User: The target is a cytoplasmic protein from Streptomyces, and the binder is a nanobody, each numbered sequentially along its chain.

Target: MTLTGERLQRAARRTADALPGTTSSRPFSPGLDVRKVAGKVFLIVTDDPGERIITVKAEPEHGRRLRAAYPSIGVGRYLDKTHWISVGAGPGVTAALVEELVTDSYDLVRS

Starting binder: QVQLQESGGGLVQAGGSLRLSCAASGNGITLVHAGWYRQAPGKERELVAGITPDGNTYYADSVKGRFTISRDNAKNTVYLQMNSLKPEDTAVYYCAVLIWNPLLGGNAYEYWGQGTQVTVSS

Folding the sequences together gives this model.
Amino acid sequence: MTLTGERLQRAARRTADALPGTTSSRPFSPGLDVRKVAGKVFLIVTDDPGERIITVKAEPEHGRRLRAAYPSIGVGRYLDKTHWISVGAGPGVTAALVEELVTDSYDLVRS
Amino acid sequence: QVQLQESGGGLVQAGGSLRLSCAASGNGITLVHAGWYRQAPGKERELVAGITPDGNTYYADSVKGRFTISRDNAKNTVYLQMNSLKPEDTAVYYCAVLIWNPLLGGNAYEYWGQGTQVTVSS
Repeated sequence: MTLTGERLQRAARRTADALPGTTSSRPFSPGLDVRKVAGKVFLIVTDDPGERIITVKAEPEHGRRLRAAYPSIGVGRYLDKTHWISVGAGPGVTAALVEELVTDSYDLVRS
Repeated sequence: QVQLQESGGGLVQAGGSLRLSCAASGNGITLVHAGWYRQAPGKERELVAGITPDGNTYYADSVKGRFTISRDNAKNTVYLQMNSLKPEDTAVYYCAVLIWNPLLGGNAYEYWGQGTQVTVSS
């Protein structure tokens, strides 16, 4: 049940907005949408049609496994390549995976 | 600690120019996205200009052709060149940046400057 990029981003926003203490902004351009907790970024949604991805924090070992297993998961765009991944639409990228990755990022950032 | 130092504001005659600077300092930081916002009395804060690490830019319609955002990555500094200033450009201008720092657990942060006043007299 592979998501489209738009549905991937909608699932990510919905998950983040339900998490306690989440704040949001669209800094720097209309196409960049950010979620924060305790002043720290845990989700970036790139709202440019050619760049329909999300970027989240991941434990380095888990991030490496995800990038190896999913063709549409790469290193974090513009961010630390060890701690951040970027997730696009592709094989195996389901709503459940997106929700898990967003929640994991939130937990990593706030701890 | 990350600090943003804004400078370059002040009083200027209509038609004049000002250049705003925003320097981010801190050990090991990487400046990602950056932008300038402004807020006039009684108005909502608005995005004026933004710039990506790759140099892609965004401008509000009200400033296109008159304002230019730029960055010097070696200095972690963002600039806003404001030409052909009008009284309606009068506002407090804020620098905002997205920064990550591998020395701080790889976290990313959104920082805002304290604001600098720009006043354009007619």

Model: Every structure and binding effect discussed here is a computer prediction, not a measurement.

User: Summarise the binding consequence of the T52S+N56S mutant.

Model: Enhanced binding is predicted, so it becomes the running best and both swaps carry forward. In the binder's CDR2, Thr52 only grazes the target's Tyr78 and Asn56 has no lasting contact. Neither serine settles against the target, so the contacts do not explain the gain.

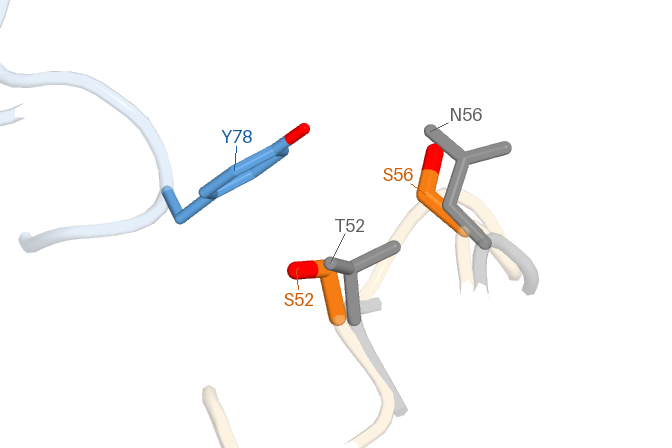
T52S+N56S near the target's Tyr78, with old side chains in gray, new ones in orange and target residues in blue. In every panel, a dashed line is a polar contact in that particular model; the discussion ignores those that don't recur across predictions.

User: Suppose Y58L+G106H is introduced into that design. What happens to binding?

Model: It probably weakens a great deal. In CDR2, Tyr58 lies against the target's Ser29 and Pro30, while leucine reaches only Pro30. In CDR3, His106 keeps glycine's backbone hydrogen bond to target Trp84 and adds contacts with Asp80 and His83. However, binder Trp100 loses its hydrogen bond to the target's Tyr78 backbone, and binder Ala108 leaves Trp84, suggesting that the added bulk displaces the loop.

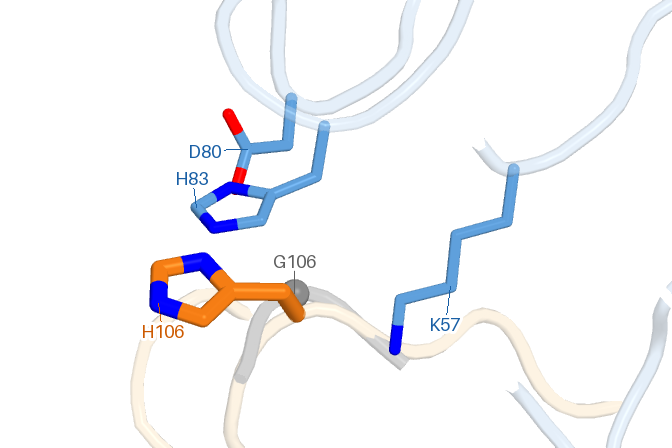
G106H with the target's Lys57, Asp80 and His83.

User: Is V32I+Y109F an upgrade or a downgrade?

Model: A predicted downgrade. Ile32 in CDR1 still meets the target's Tyr78, and Phe109 in CDR3 still rests against its Lys40. Yet binder Trp100 again loses its hydrogen bond and Ala108 its contact with target Trp84, so even conservative swaps may alter how CDR3 sits.

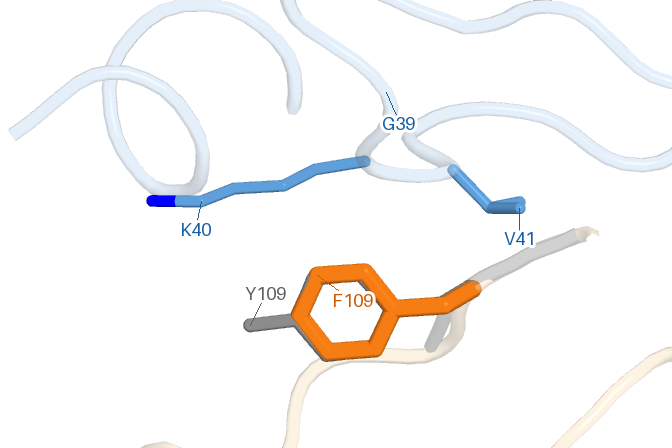
Y109F beside the target's Gly39, Lys40 and Val41.

User: Is Y58T+G105F a gain or a loss, in your view?

Model: Seemingly neither; the prediction is a wash, and the running best stands. The binder's Thr58 keeps target Ser29 but gives up Pro30. Position 105 in CDR3 bonds to target Lys57 through its backbone, which phenylalanine does just as glycine does. Framework Tyr37 gains a hydrogen bond to the target's Pro27 backbone, perhaps offsetting the lost packing.

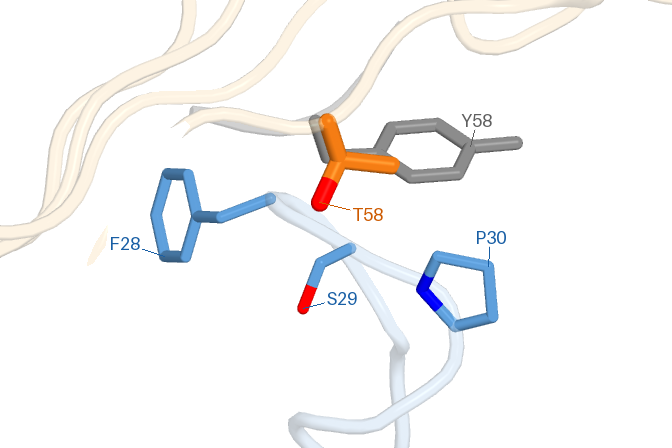
Y58T with the target's Phe28, Ser29 and Pro30.

User: Is the effect of A34V+W100F on affinity positive, negative, or null?

Model: Negative, as modelled. Position 34 in CDR1 only brushes the target's Phe28 either way. Phe100 preserves tryptophan's packing against target Leu79 and Asp80, but has no ring NH to donate to the Tyr78 backbone. That missing bond is a plausible cause, and binder Ala108 also slips off target Trp84.

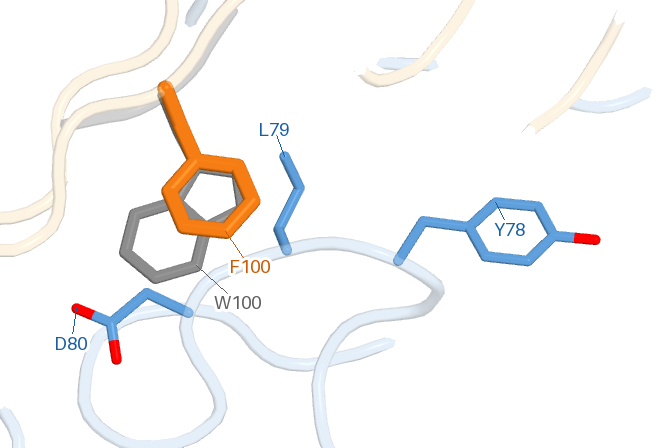
W100F with the target's Tyr78, Leu79 and Asp80.

User: Sum up what G50D+D54E does to binding.

Model: Greatly reduced binding is predicted. In CDR2, Gly50 hardly reaches the target's Phe28, whereas aspartate presses against Phe28 and Ser29 and bonds to the Ser29 backbone. Glu54 trades aspartate's hydrogen bond with target Tyr78 for a salt bridge to Arg77. Despite some gains elsewhere, binder Leu47 loses target Phe28, and Tyr58 loses Pro30. Crowding a charge against an aromatic ring may cost more than the new contacts repay.

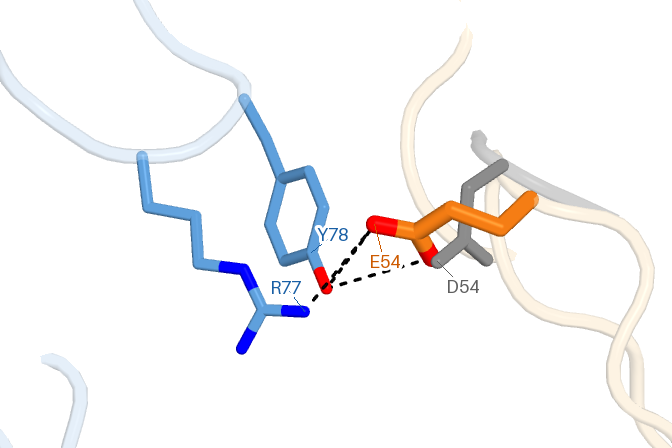
D54E beside the target's Arg77 and Tyr78.

User: Suppose the binder carries A34F+P102R. What happens?

Model: Binding is expected to improve, and this mutant becomes the running best. Phe34, like alanine, only skims the target's Phe28, and neither proline nor arginine at CDR3 position 102 holds a steady contact. The interface offers no clear explanation, and neither swap can be credited alone.

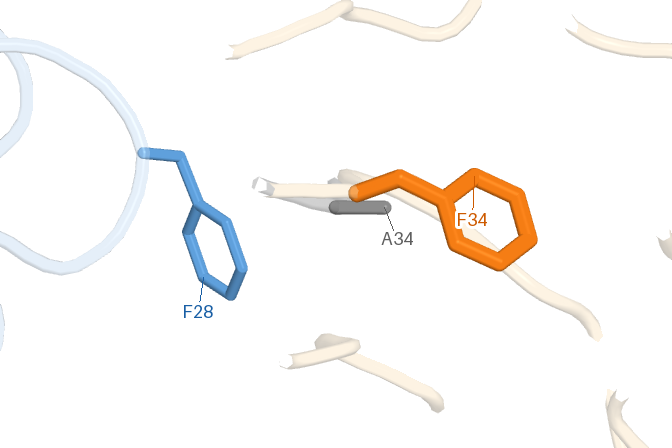
A34F near the target's Phe28.

User: Against that design, is W100D+A108L an upgrade or a downgrade?

Model: A steep downgrade in predicted binding. Asp100 bonds to the target's Asp80 backbone but gives up tryptophan's packing and its bond to Tyr78, and binder Val32 and His33 lose Tyr78 too. Leu108 retains alanine's backbone pairing with target Val41 and its contact with Trp84, and adds Leu79. Replacing a broad ring with a small acid looks the likelier culprit, though leucine's bulk may contribute.

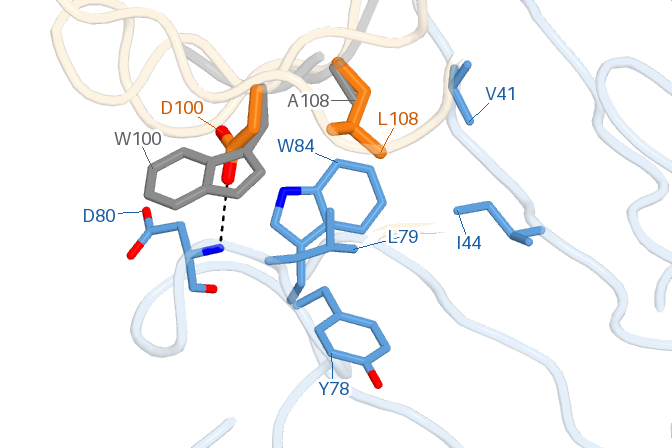
W100D+A108L among the target's Val41, Ile44, Tyr78, Leu79, Asp80 and Trp84.

User: Would you call H33N+W100L a gain or a loss?

Model: A large computed loss. In CDR1, His33 spans the target's Phe28, Leu32 and Tyr78, while asparagine misses Tyr78. Leu100 still lies against target Leu79 and Asp80, but its side chain cannot hydrogen-bond. Both swaps thus loosen the hold on Tyr78, which may explain the drop.

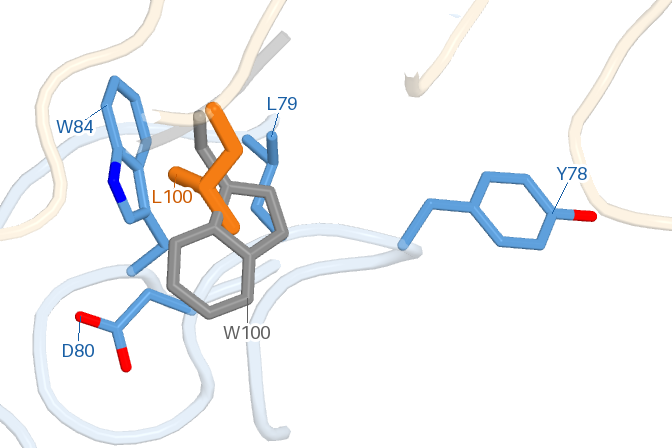
W100L with the target's Tyr78, Leu79, Asp80 and Trp84.

User: Is the effect of H33R+P53T positive, negative, or null?

Model: Strongly negative, by the prediction. No reliable bound arrangement emerges, so the new contacts are unknown. In the running best, His33 and CDR2's Pro53 both lean on the target's Tyr78. A long, charged arginine may fit poorly in that largely hydrophobic patch, and threonine lacks proline's rigidity.

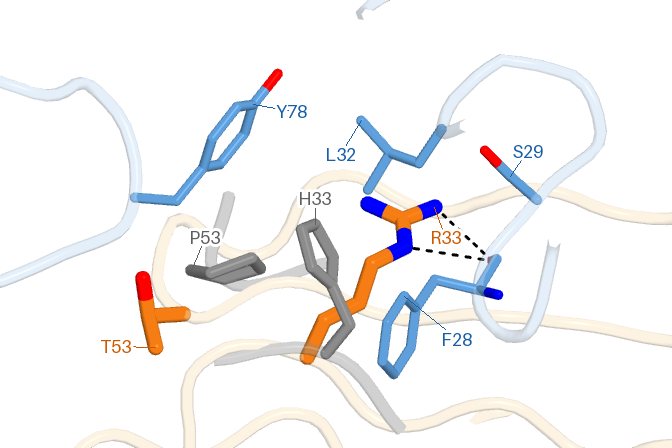
H33R+P53T with the target's Phe28, Ser29, Leu32 and Tyr78.

User: Summarise the consequence of V32L+A108T.

Model: Much weaker binding is expected. The binder's Leu32 contacts target Leu79 where valine meets Tyr78. Thr108 keeps the backbone pairing with target Val41 but exchanges Trp84 for Leu79. Binder Trp100 then loses both Leu79 and its bond to Tyr78, as though the larger side chains crowd it out.

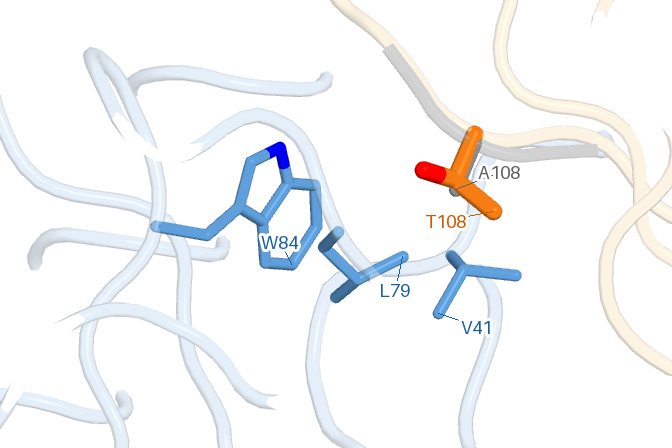
A108T beside the target's Val41, Leu79 and Trp84.

User: What happens if V97I+A108G goes into the binder?

Model: Modelled binding falls sharply, and the binder cannot be placed with confidence. Both swaps are in CDR3, where Val97 scarcely meets the target's Phe28 and Ala108 nestles against its Val41 and Trp84. Glycine removes the methyl group and adds flexibility where the backbone pairs with Val41, a plausible cost, although isoleucine may share the blame.

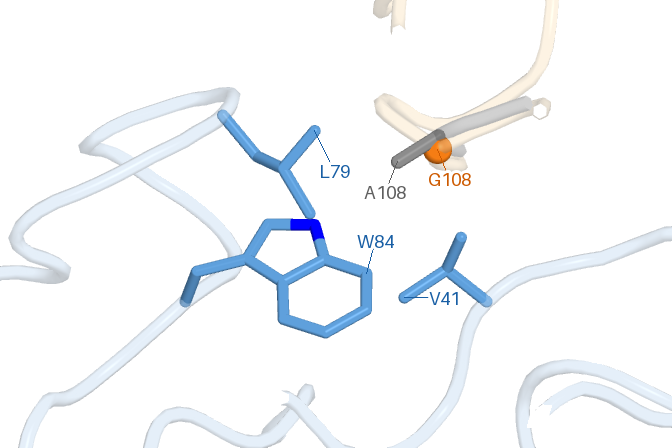
A108G with the target's Val41, Leu79 and Trp84.

User: Is G106E+N107Y an upgrade or a downgrade?

Model: A major predicted downgrade, with no trustworthy complex to inspect. In the running best, Gly106 bonds through its backbone to the target's Trp84, and Asn107 bonds to its Lys57. This stretch of CDR3 may have little room for larger side chains, which would also fit the mutant containing G106H.

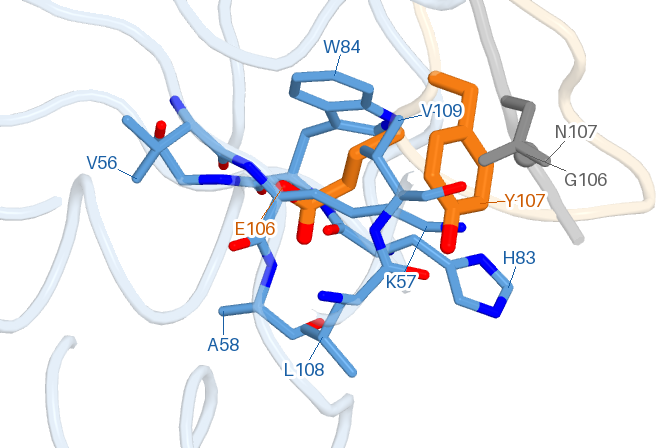
G106E+N107Y laid onto the earlier design's pose, near target residues including Lys57, His83 and Trp84.

User: Do you see F34W+G105R as a gain or a loss?

Model: A predicted gain, and both swaps join the running best. Trp34 still makes only glancing contact with the target's Phe28. Arg105 keeps the backbone hydrogen bond to target Lys57 and adds one to His83. That may help, but the new bond also comes from the binder's backbone, so it shows no role for the charge, and the swaps' contributions cannot be separated.

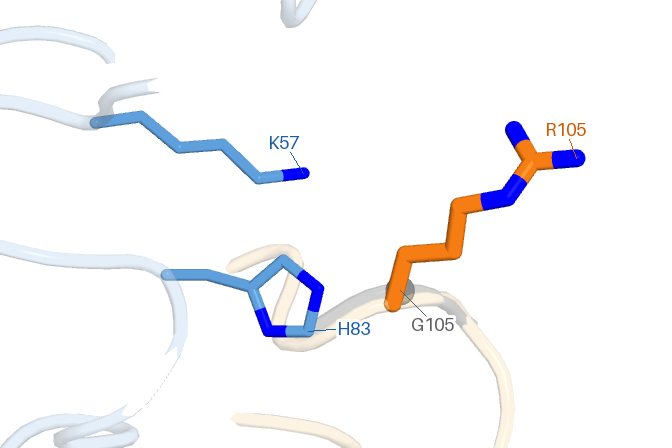
G105R with the target's Lys57 and His83.

User: On that background, is H33I+N107D positive, negative, or null for affinity?

Model: Negative, as computed. Asp107 replaces asparagine's hydrogen bond with salt bridges to the target's Lys40 and Lys57, an apparently good match of charges. But Ile33 holds only target Phe28, giving up Leu32 and Tyr78. Losing histidine's reach may outweigh whatever the salt bridges offer.

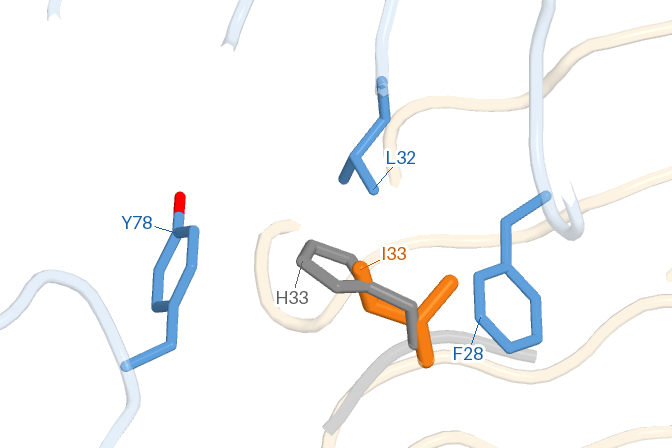
H33I with the target's Phe28, Leu32 and Tyr78.

User: Sum up the effect of P53R+N107E.

Model: Reduced binding is predicted. Arg53 rests on the target's Tyr78, as proline does. Glu107 forms a salt bridge with target Lys40 but abandons Lys57. The cost could lie in that lost bond or in a floppier CDR2 without its proline.

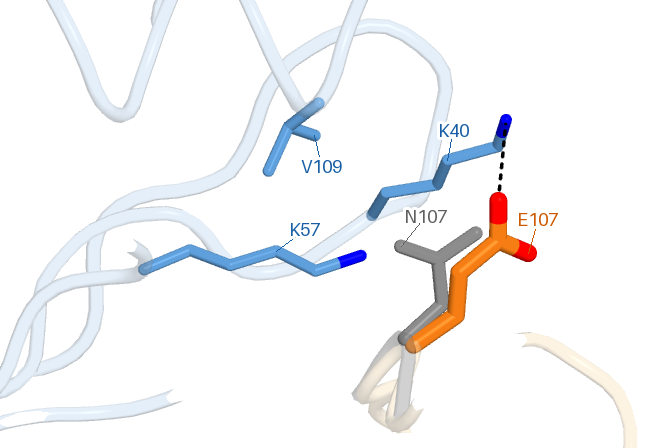
N107E near the target's Lys40, Lys57 and Val109.

User: Suppose D54Y+E110K is introduced. How does binding respond?

Model: It is expected to weaken severely, and no dependable binding mode appears. In the running best, Glu110 of CDR3 bonds to the target's Ser25, lies against Pro27 and forms a salt bridge with Lys36. Lysine would put like charges together there, a likely penalty. Tyr54 also removes the carboxylate that bonds to target Tyr78.

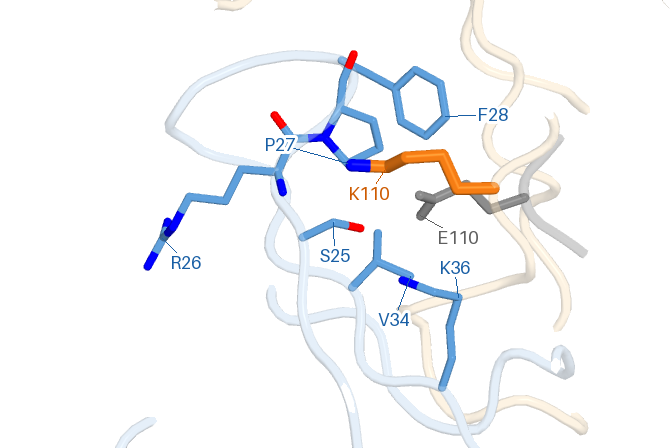
E110K laid onto the earlier design's pose, near target residues including Ser25, Pro27 and Lys36.

User: Is Y58T+L98A an upgrade or a downgrade?

Model: A large downgrade in modelled binding, leaving the binder's placement uncertain. Leu98 in CDR3 normally sits against the target's Phe28, and alanine is probably too short to fill that space. Since Y58T is tolerated alongside G105F, suspicion falls mainly on L98A, though the backgrounds differ.

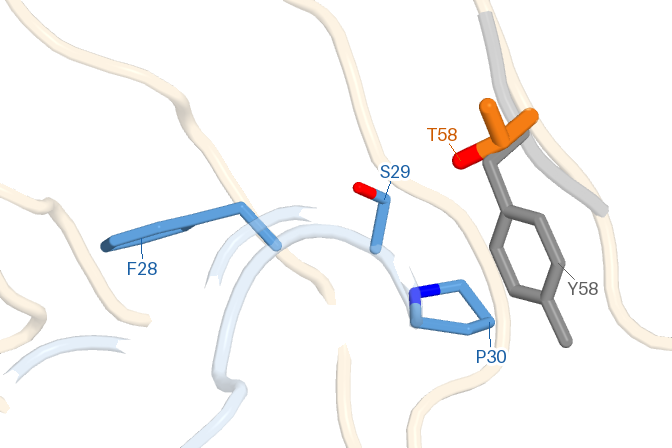
Y58T laid onto the earlier design's pose, beside the target's Phe28, Ser29 and Pro30.

User: Is D54A+W100Y a gain or a loss?

Model: A loss, by the prediction. Ala54 gives up aspartate's hydrogen bond and nearly all contact with the target's Tyr78. Tyr100 still covers target Leu79 and Asp80 but misses the Tyr78 backbone, and binder His33 loses Tyr78 as well. A looser grip on that tyrosine again seems the likely cause.

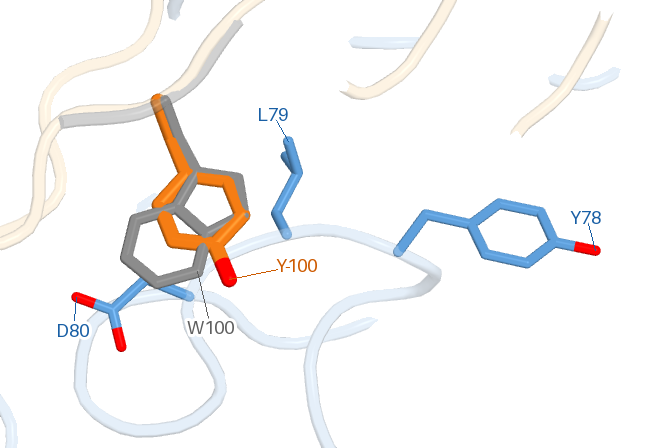
W100Y with the target's Tyr78, Leu79 and Asp80.

User: Which design comes out best overall?

Model: The one carrying A34W+T52S+N56S+P102R+G105R relative to the start. It is predicted to bind far better than the starting nanobody, and its interface is modelled with confidence.

Final binder: QVQLQESGGGLVQAGGSLRLSCAASGNGITLVHWGWYRQAPGKERELVAGISPDGSTYYADSVKGRFTISRDNAKNTVYLQMNSLKPEDTAVYYCAVLIWNRLLRGNAYEYWGQGTQVTVSS

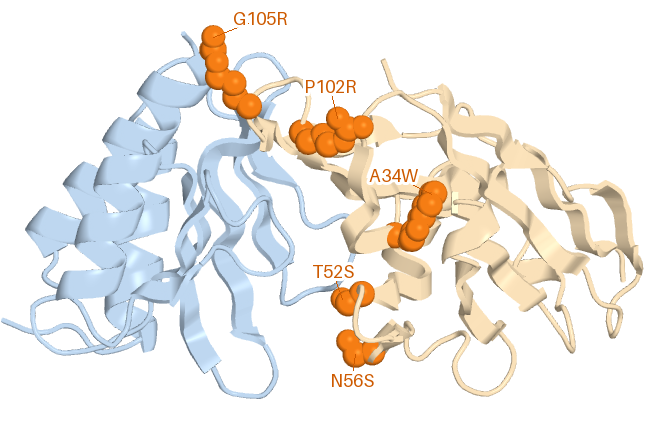
The whole final complex, with the target in pale blue, the binder in pale orange and side chains that differ from the start as orange spheres.

User: What does this target want from a binder?

Model: The predictions favor a close fit around the target's Phe28 and Tyr78. Binder Leu47 and Leu98 supply hydrophobic packing for Phe28, while Val32, Pro53 and the hydrogen-bonding Asp54 surround Tyr78, and His33 bridges both. At position 100 they favor tryptophan, the only residue tried there that both covers target Leu79 and Asp80 and bonds to the Tyr78 backbone.

Further along CDR3, they favor small residues, Gly106 and Ala108, where the binder's backbone bonds to the target, plus a neutral Asn107 for target Lys57 and an acidic Glu110 for target Lys36. The predicted gains come with swaps at positions whose side chains make little contact: serines at 52 and 56, a large aromatic at 34, and arginines at 102 and 105.

Because the swaps come in pairs, these single-position preferences are inferences. They argue against shrinking Leu98, replacing His33 or Trp100, crowding positions 106 and 108, putting charge against target Phe28, reversing the charge at 110, or trading established packing for a new salt bridge.